Student: What is the starting design, and how does it sit on its target?

The target, an XRE family transcriptional regulator from Paenibacillaceae: MAKRRFVTNIQEVRKERGMTQQEVGQGFRKPVDITMISRWERGVVRPTATNLLELARVLKINPAKLHFVEDRQDSL

The starting nanobody, numbered sequentially rather than by an antibody scheme: QVQLQESGGGLVQAGGSLRLSCAASRSNSILLRNNWYRQPPGMQRELVATIGILGNTKYADSVKGRFTISRDRARNTVYLQMNSLKPEDTGVYYCNARRIDLSRRAYVDYWGQGTQVTVSS

Backbone model:
Amino acid sequence: MAKRRFVTNIQEVRKERGMTQQEVGQGFRKPVDITMISRWERGVVRPTATNLLELARVLKINPAKLHFVEDRQDSL
Amino acid sequence: QVQLQESGGGLVQAGGSLRLSCAASRSNSILLRNNWYRQPPGMQRELVATIGILGNTKYADSVKGRFTISRDRARNTVYLQMNSLKPEDTGVYYCNARRIDLSRRAYVDYWGQGTQVTVSS
Repeated sequence: MAKRRFVTNIQEVRKERGMTQQEVGQGFRKPVDITMISRWERGVVRPTATNLLELARVLKINPAKLHFVEDRQDSL
Repeated sequence: QVQLQESGGGLVQAGGSLRLSCAASRSNSILLRNNWYRQPPGMQRELVATIGILGNTKYADSVKGRFTISRDRARNTVYLQMNSLKPEDTGVYYCNARRIDLSRRAYVDYWGQGTQVTVSS
């Protein structure tokens, strides 16, 4: 499994909206592959600013409420 | 570094109602989900109710229609309204908050100490 770089609330928001990863990706104006949605949710990579705004629109949430916090293992 | 404190438990007759409260200390953290669990005497802790960050709720089948979880974000407090109580609802009730702890930069589950609910027949 790829190493997590961020802790994020994207998956919690998506599940609460009752959406699949595919539905989220297909909601983008330029559709995003399910693999990239999964990488964002697992915190492997942070979305670009443009993609974060689109993600917030699709998930119907204020973009300021989507969080990506750099994951800091206990050994930092 | 979130402290959770339950209150509102007690002794009640079957058919009665109780409202549990769970107050959270202010902290530098991001809420992901609030839960209520219960531990019946001699049994394992079990999930009773959950409320997500958008306010959607889910309930254990045994409490659907009788229990309601709610949250007041301004007061950092989560509630469990328990109506039509039965003896089988007896147990220690725990609140739980799953959060992103910004100091630790990690997912952390915070737990209260528990409050006793005893439903007499």

Tutor: Every structure and binding verdict here comes from computation, not measurement. The nanobody's CDR1 rests Ile30 on target His67, and Leu32 on target Asn9 and Glu12. In CDR2, the backbone from Ile53 to Asn56 hydrogen-bonds to Glu16 on a target helix. CDR3 lays Ile100, Leu102, Arg105 and Tyr107 over the target's strands around Val7 and Val69.

Student: If Asn56Thr and Tyr107Phe were adopted, would they be worth keeping?

Tutor: Yes, predicted binding improves, and this variant becomes the parent, the best design so far. Thr56 keeps the backbone hydrogen bond to target Glu16 and trades a bond to that residue's backbone for one to its side chain. Phe107 stays on target Val7 but loses tyrosine's contact with Arg4 and hydrogen bond to the Thr8 backbone. Neither mutation can be credited separately.

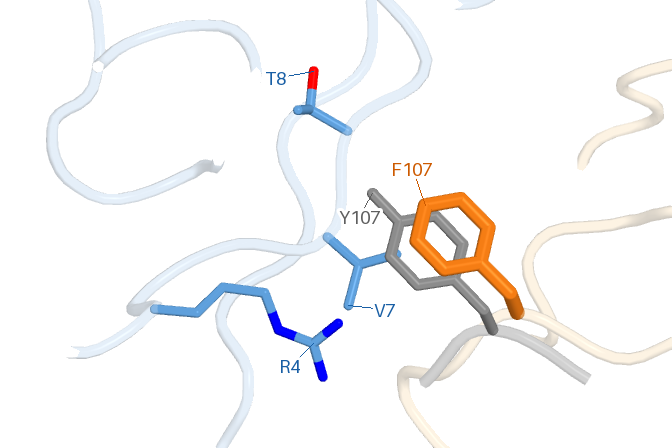
Tyr107Phe beside target Arg4, Val7 and Thr8, with the old side chain gray, the new one orange and target residues blue. Dashes in these pictures mark polar contacts in a single prediction; the text goes by what most predictions agree on, which may be fewer bonds.

Student: For Leu54Arg, which way does binding move?

Tutor: Sharply downward in the prediction, with no reliable pose. In the parent, Leu54 lies against target Glu16, Arg17 and Ile61. Arginine probably suits that partly greasy patch poorly, and it brings a positive charge toward Arg17.

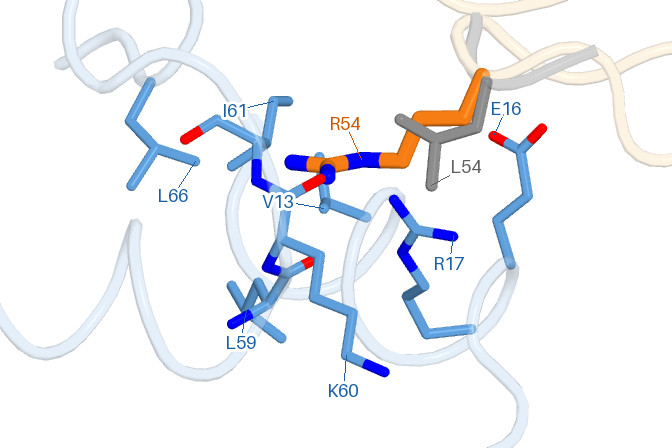
Leu54Arg laid onto the parent's pose, near target Val13, Glu16, Arg17 and Ile61.

Student: Is Gly52His an upgrade over the parent?

Tutor: No, it is a large predicted downgrade. Gly52, in CDR2, only grazes target Glu16, and the histidine variant has no dependable placement. The ring may disturb the loop, but there are no contacts to confirm that.

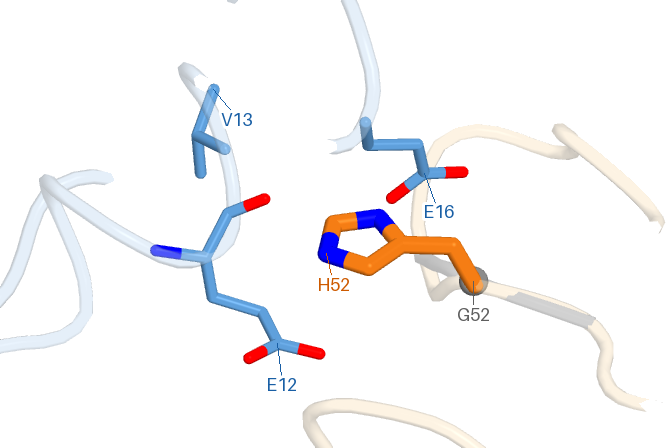
Gly52His laid onto the parent's pose, near target Glu12, Val13 and Glu16.

Student: Would Leu102Phe be worth keeping?

Tutor: No, modelled binding declines. Both side chains rest on target Val69, and the nanobody's Ile100 even gains contact with target Asn9. The contacts don't explain the loss, though a flat ring may fit less well.

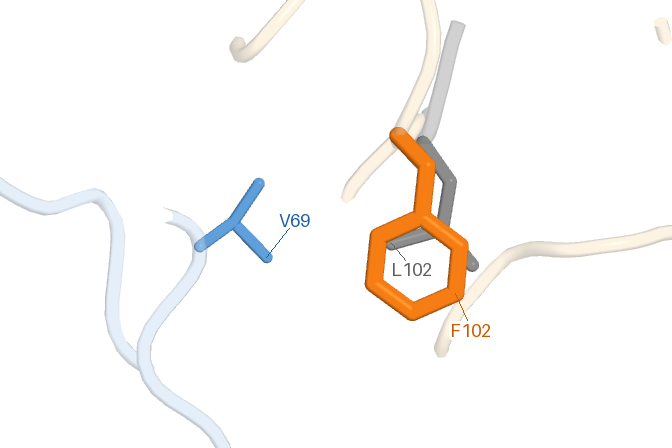
Leu102Phe beside target Val69.

Student: What direction does Ile30Asn with Leu54His take?

Tutor: Steeply downward, by prediction, and no convincing pose emerges. Ile30 against target His67 and Leu54 against target Ile61 both give way to more polar residues. Lost hydrophobic packing is a plausible cause, but either mutation could be responsible.

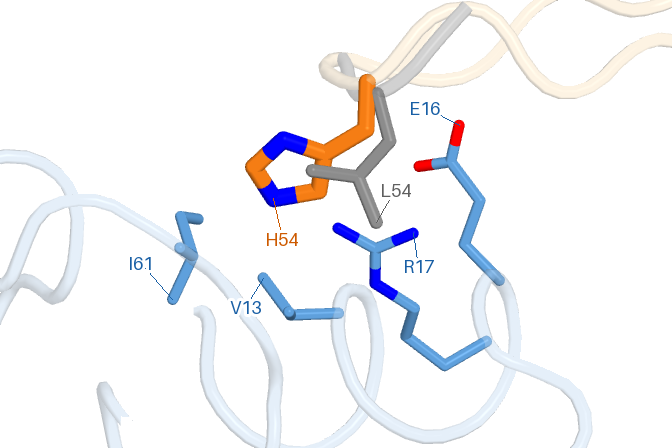
Leu54His laid onto the parent's pose, near target Val13, Glu16, Arg17 and Ile61.

Student: Is Gly52Arg with Phe107Pro an upgrade?

Tutor: No, it is a computed downgrade. Arg52 forms a salt bridge with target Glu12 and leans on Glu16, while the nanobody's Ile53 gains contact with target Glu12 and Val13. Pro107, however, loses phenylalanine's hold on target Val7. That loss, or proline's backbone constraint, may outweigh the gains.

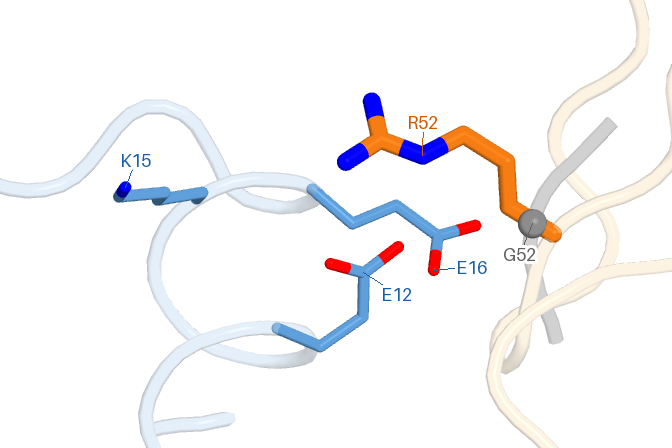
Gly52Arg near target Glu12, Lys15 and Glu16.

Student: If Asn34Asp were adopted, would it be worth keeping?

Tutor: Yes, binding is predicted to improve, so this is the new parent. Neither residue at this CDR1 position steadily touches the target, although the nanobody's Ile53 now meets target Glu12. The effect is presumably indirect, perhaps through loop positioning.

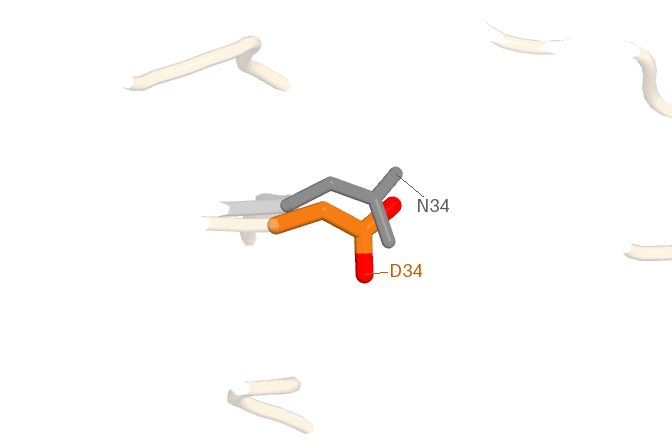
Asn34Asp, with no target residue close enough to be drawn.

Student: Which way does Phe107Lys move binding?

Tutor: Upward in the model, and it is carried forward. Lys107 keeps the contact with target Val7, hydrogen-bonds to the Thr8 backbone and forms a salt bridge with Glu12. Its hydrocarbon stem and charged tip seem to suit a valine next to an acid. Elsewhere in the nanobody, Ile100 gains contact with target Val69, while Arg33 loses its salt bridge to target Glu12 and Ile53 loses touch with it.

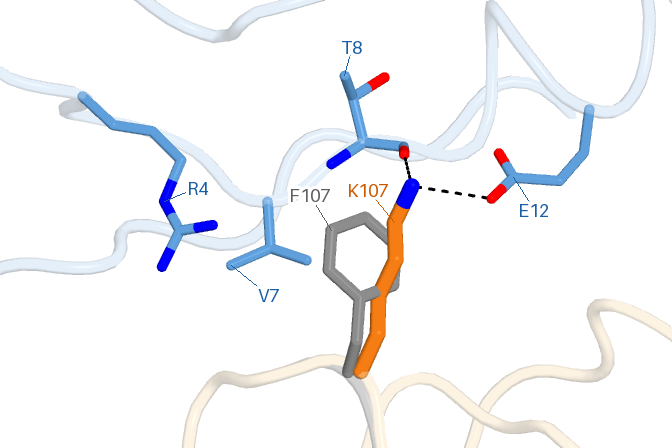
Phe107Lys among target Arg4, Val7, Thr8 and Glu12.

Student: Is Lys107Ala an upgrade over that parent?

Tutor: No, the prediction makes it a downgrade. Alanine just brushes target Val7 and reaches neither Thr8 nor Glu12. The nanobody's Arg33 resumes its salt bridge with Glu12, but apparently cannot replace what lysine provides.

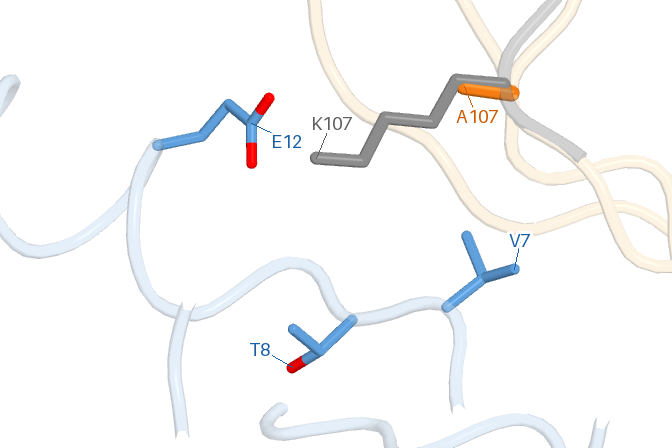
Lys107Ala near target Val7, Thr8 and Glu12.

Student: Would adopting Arg105Lys be worthwhile?

Tutor: Not especially; expected binding barely changes, and the parent stays. Both residues rest on target Asp71. Arginine's hydrogen bond to the target's Glu70 backbone gives way to one from the backbone of Lys105 to target Arg4. Either long, positive side chain seems acceptable here.

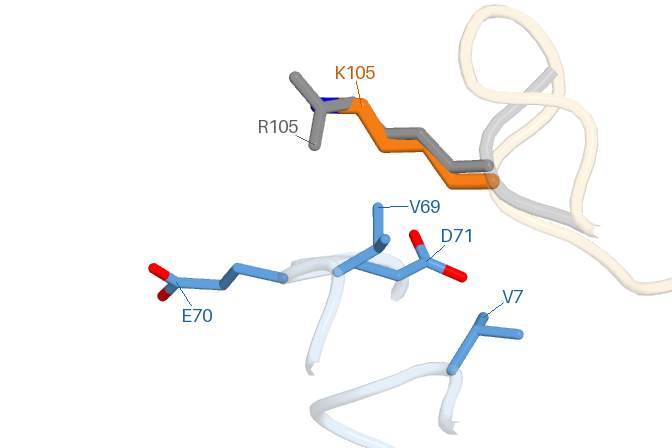
Arg105Lys near target Val7, Val69, Glu70 and Asp71.

Student: For Leu32Gln, what is the direction?

Tutor: Far downward, as predicted binding goes. Leu32 packs against target Asn9 and Glu12, whereas glutamine hardly reaches them. The salt bridge to Glu12 also passes from the nanobody's Lys107 to its Arg33. Although these target residues are polar, leucine's nonpolar bulk seems to fit them better.

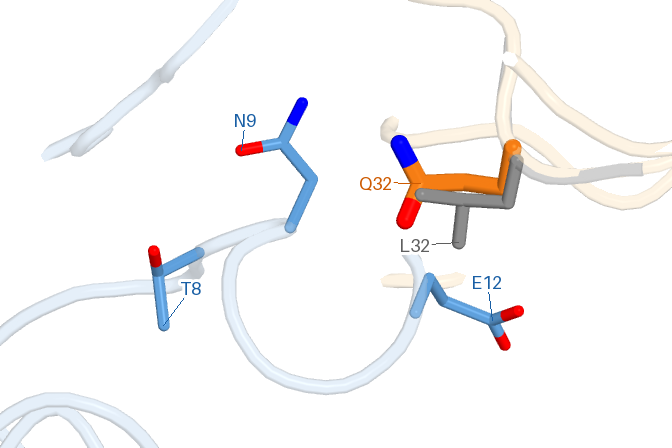
Leu32Gln near target Thr8, Asn9 and Glu12.

Student: Is Gly52Arg by itself an upgrade?

Tutor: No, it is a sideways move in the model, so the parent stays. Arg52 leans on target Glu16, this time without a salt bridge to Glu12. A large residue can therefore fit here. That points toward Pro107 as the trouble in the earlier pair, though the parent has changed since.

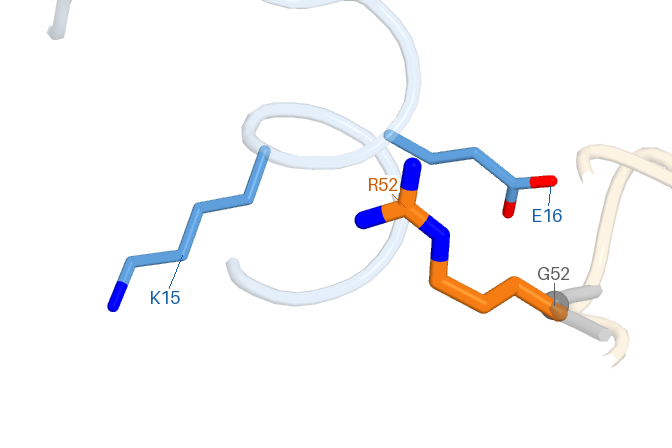
Gly52Arg near target Lys15 and Glu16.

Student: Would Ile100Ala with Leu102Pro be worth keeping?

Tutor: No, computed binding declines. Ile100 spans target Val7, Thr8 and Val69, but alanine retains only Val7. Pro102 still touches Val69, and the nanobody's Ile53 and Lys107 add packing on target Val13 and Glu12, respectively. Thinner coverage of the strands may be the cause, though proline could also reshape CDR3.

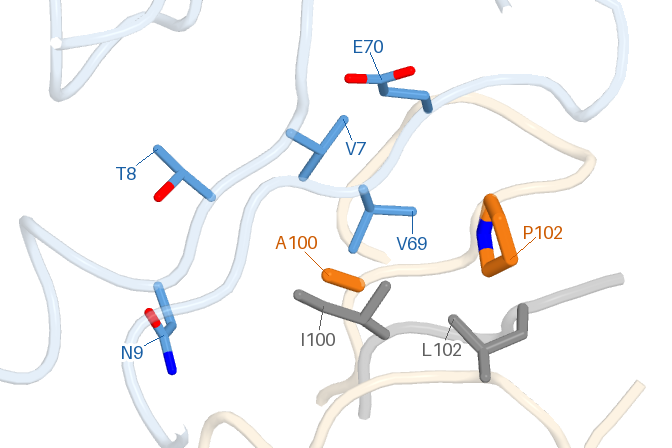
Ile100Ala and Leu102Pro near target Val7, Thr8, Asn9, Val69 and Glu70.

Student: Which way does Leu32His with Arg105Met go?

Tutor: Predicted binding deteriorates greatly. His32 hydrogen-bonds to target Glu12 but leaves Asn9. Met105 spreads along target Val69 through Arg72 without arginine's hydrogen bond to the Glu70 backbone, and the nanobody's Ile100 slips off Val69. The glutamine result makes the loss of Leu32 a suspect, but methionine's share is unknown.

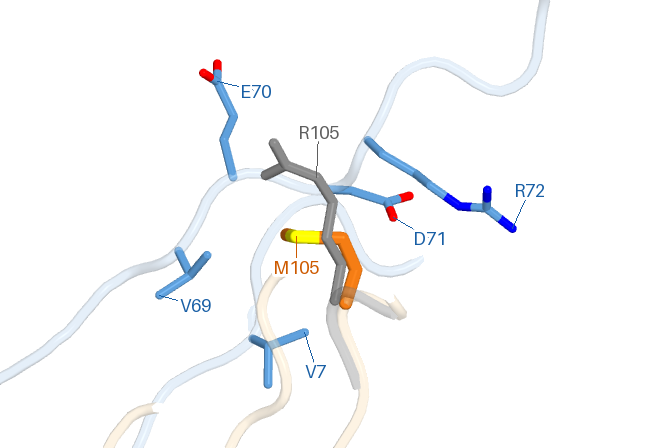
Arg105Met near target Val7, Val69, Glu70, Asp71 and Arg72.

Student: Is Gly52Asn with Gly55Arg an upgrade?

Tutor: No, it is a severe modelled downgrade. Asn52 rests on target Glu16, and Arg55 keeps glycine's backbone hydrogen bond to it, so the contacts offer no explanation. The turn may need glycine's flexibility at 55, but neither mutation is tested alone.

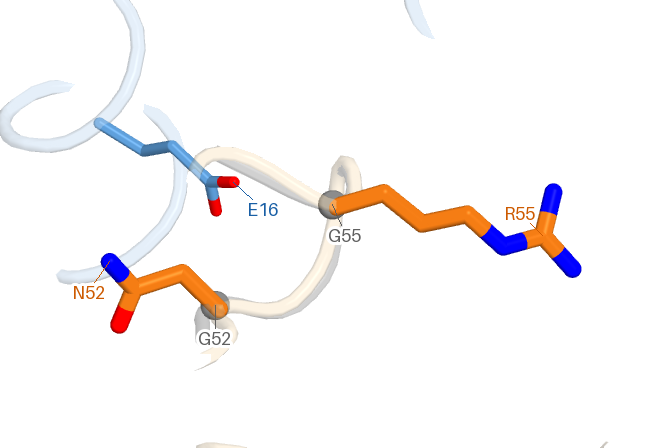
Gly52Asn and Gly55Arg beside target Glu16.

Student: If Leu54Tyr were adopted, would it be worth keeping?

Tutor: No, expected binding declines. Tyrosine keeps leucine's contacts with target Glu16, Arg17 and Ile61, and adds Val13. Elsewhere, the nanobody's Ile100 loses target Val69, while its framework Arg73 moves away from the like charge of target Lys65. The larger ring may shift the nanobody at some cost to the overall fit.

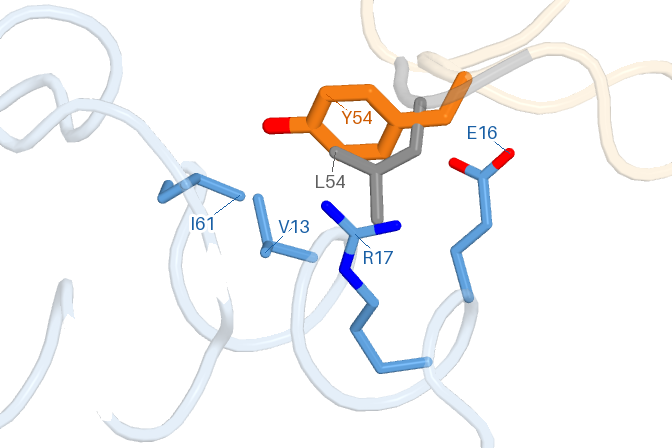
Leu54Tyr among target Val13, Glu16, Arg17 and Ile61.

Student: Which design is best overall?

Tutor: The one with Asn34Asp, Asn56Thr and Tyr107Lys, the last reached through phenylalanine. It is predicted to bind far better than the start, with a confidently modelled interface.

Its sequence: QVQLQESGGGLVQAGGSLRLSCAASRSNSILLRDNWYRQPPGMQRELVATIGILGTTKYADSVKGRFTISRDRARNTVYLQMNSLKPEDTGVYYCNARRIDLSRRAKVDYWGQGTQVTVSS

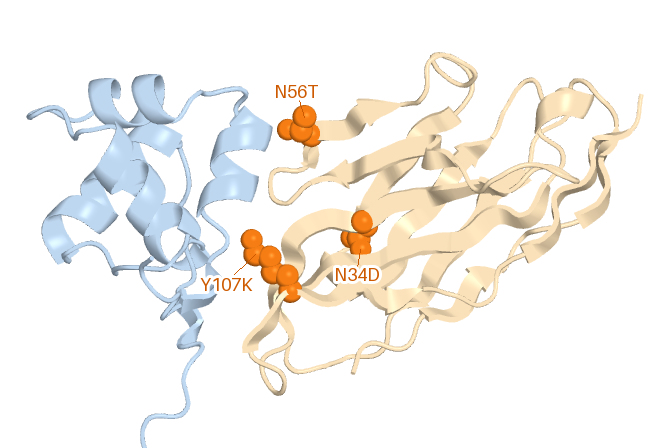
The whole final complex, with the target pale blue, the nanobody pale orange and side chains that differ from the start as orange spheres.

Student: So what does this target want from a binder?

Tutor: The predictions favor a CDR2 backbone that hydrogen-bonds to target Glu16, supported by Thr56, with Leu54 against target Arg17 and Ile61. They favor Leu32 on target Asn9 and Glu12, and aliphatic residues at 100 and 102 over the target's Val7 and Val69. At 107 they prefer lysine, which combines packing, a backbone hydrogen bond and a salt bridge to target Glu12. Arginine or lysine serves at 105, and aspartate helps at 34 without steady contact. Ile30 and Gly55 are best left alone, though the evidence comes only from paired mutations.

They disfavor polar replacements at 32, charged or aromatic ones at 54, histidine at 52, phenylalanine at 102 and a short side chain at 107. New contacts alone are a poor guide, since several variants gain them and still lose predicted binding.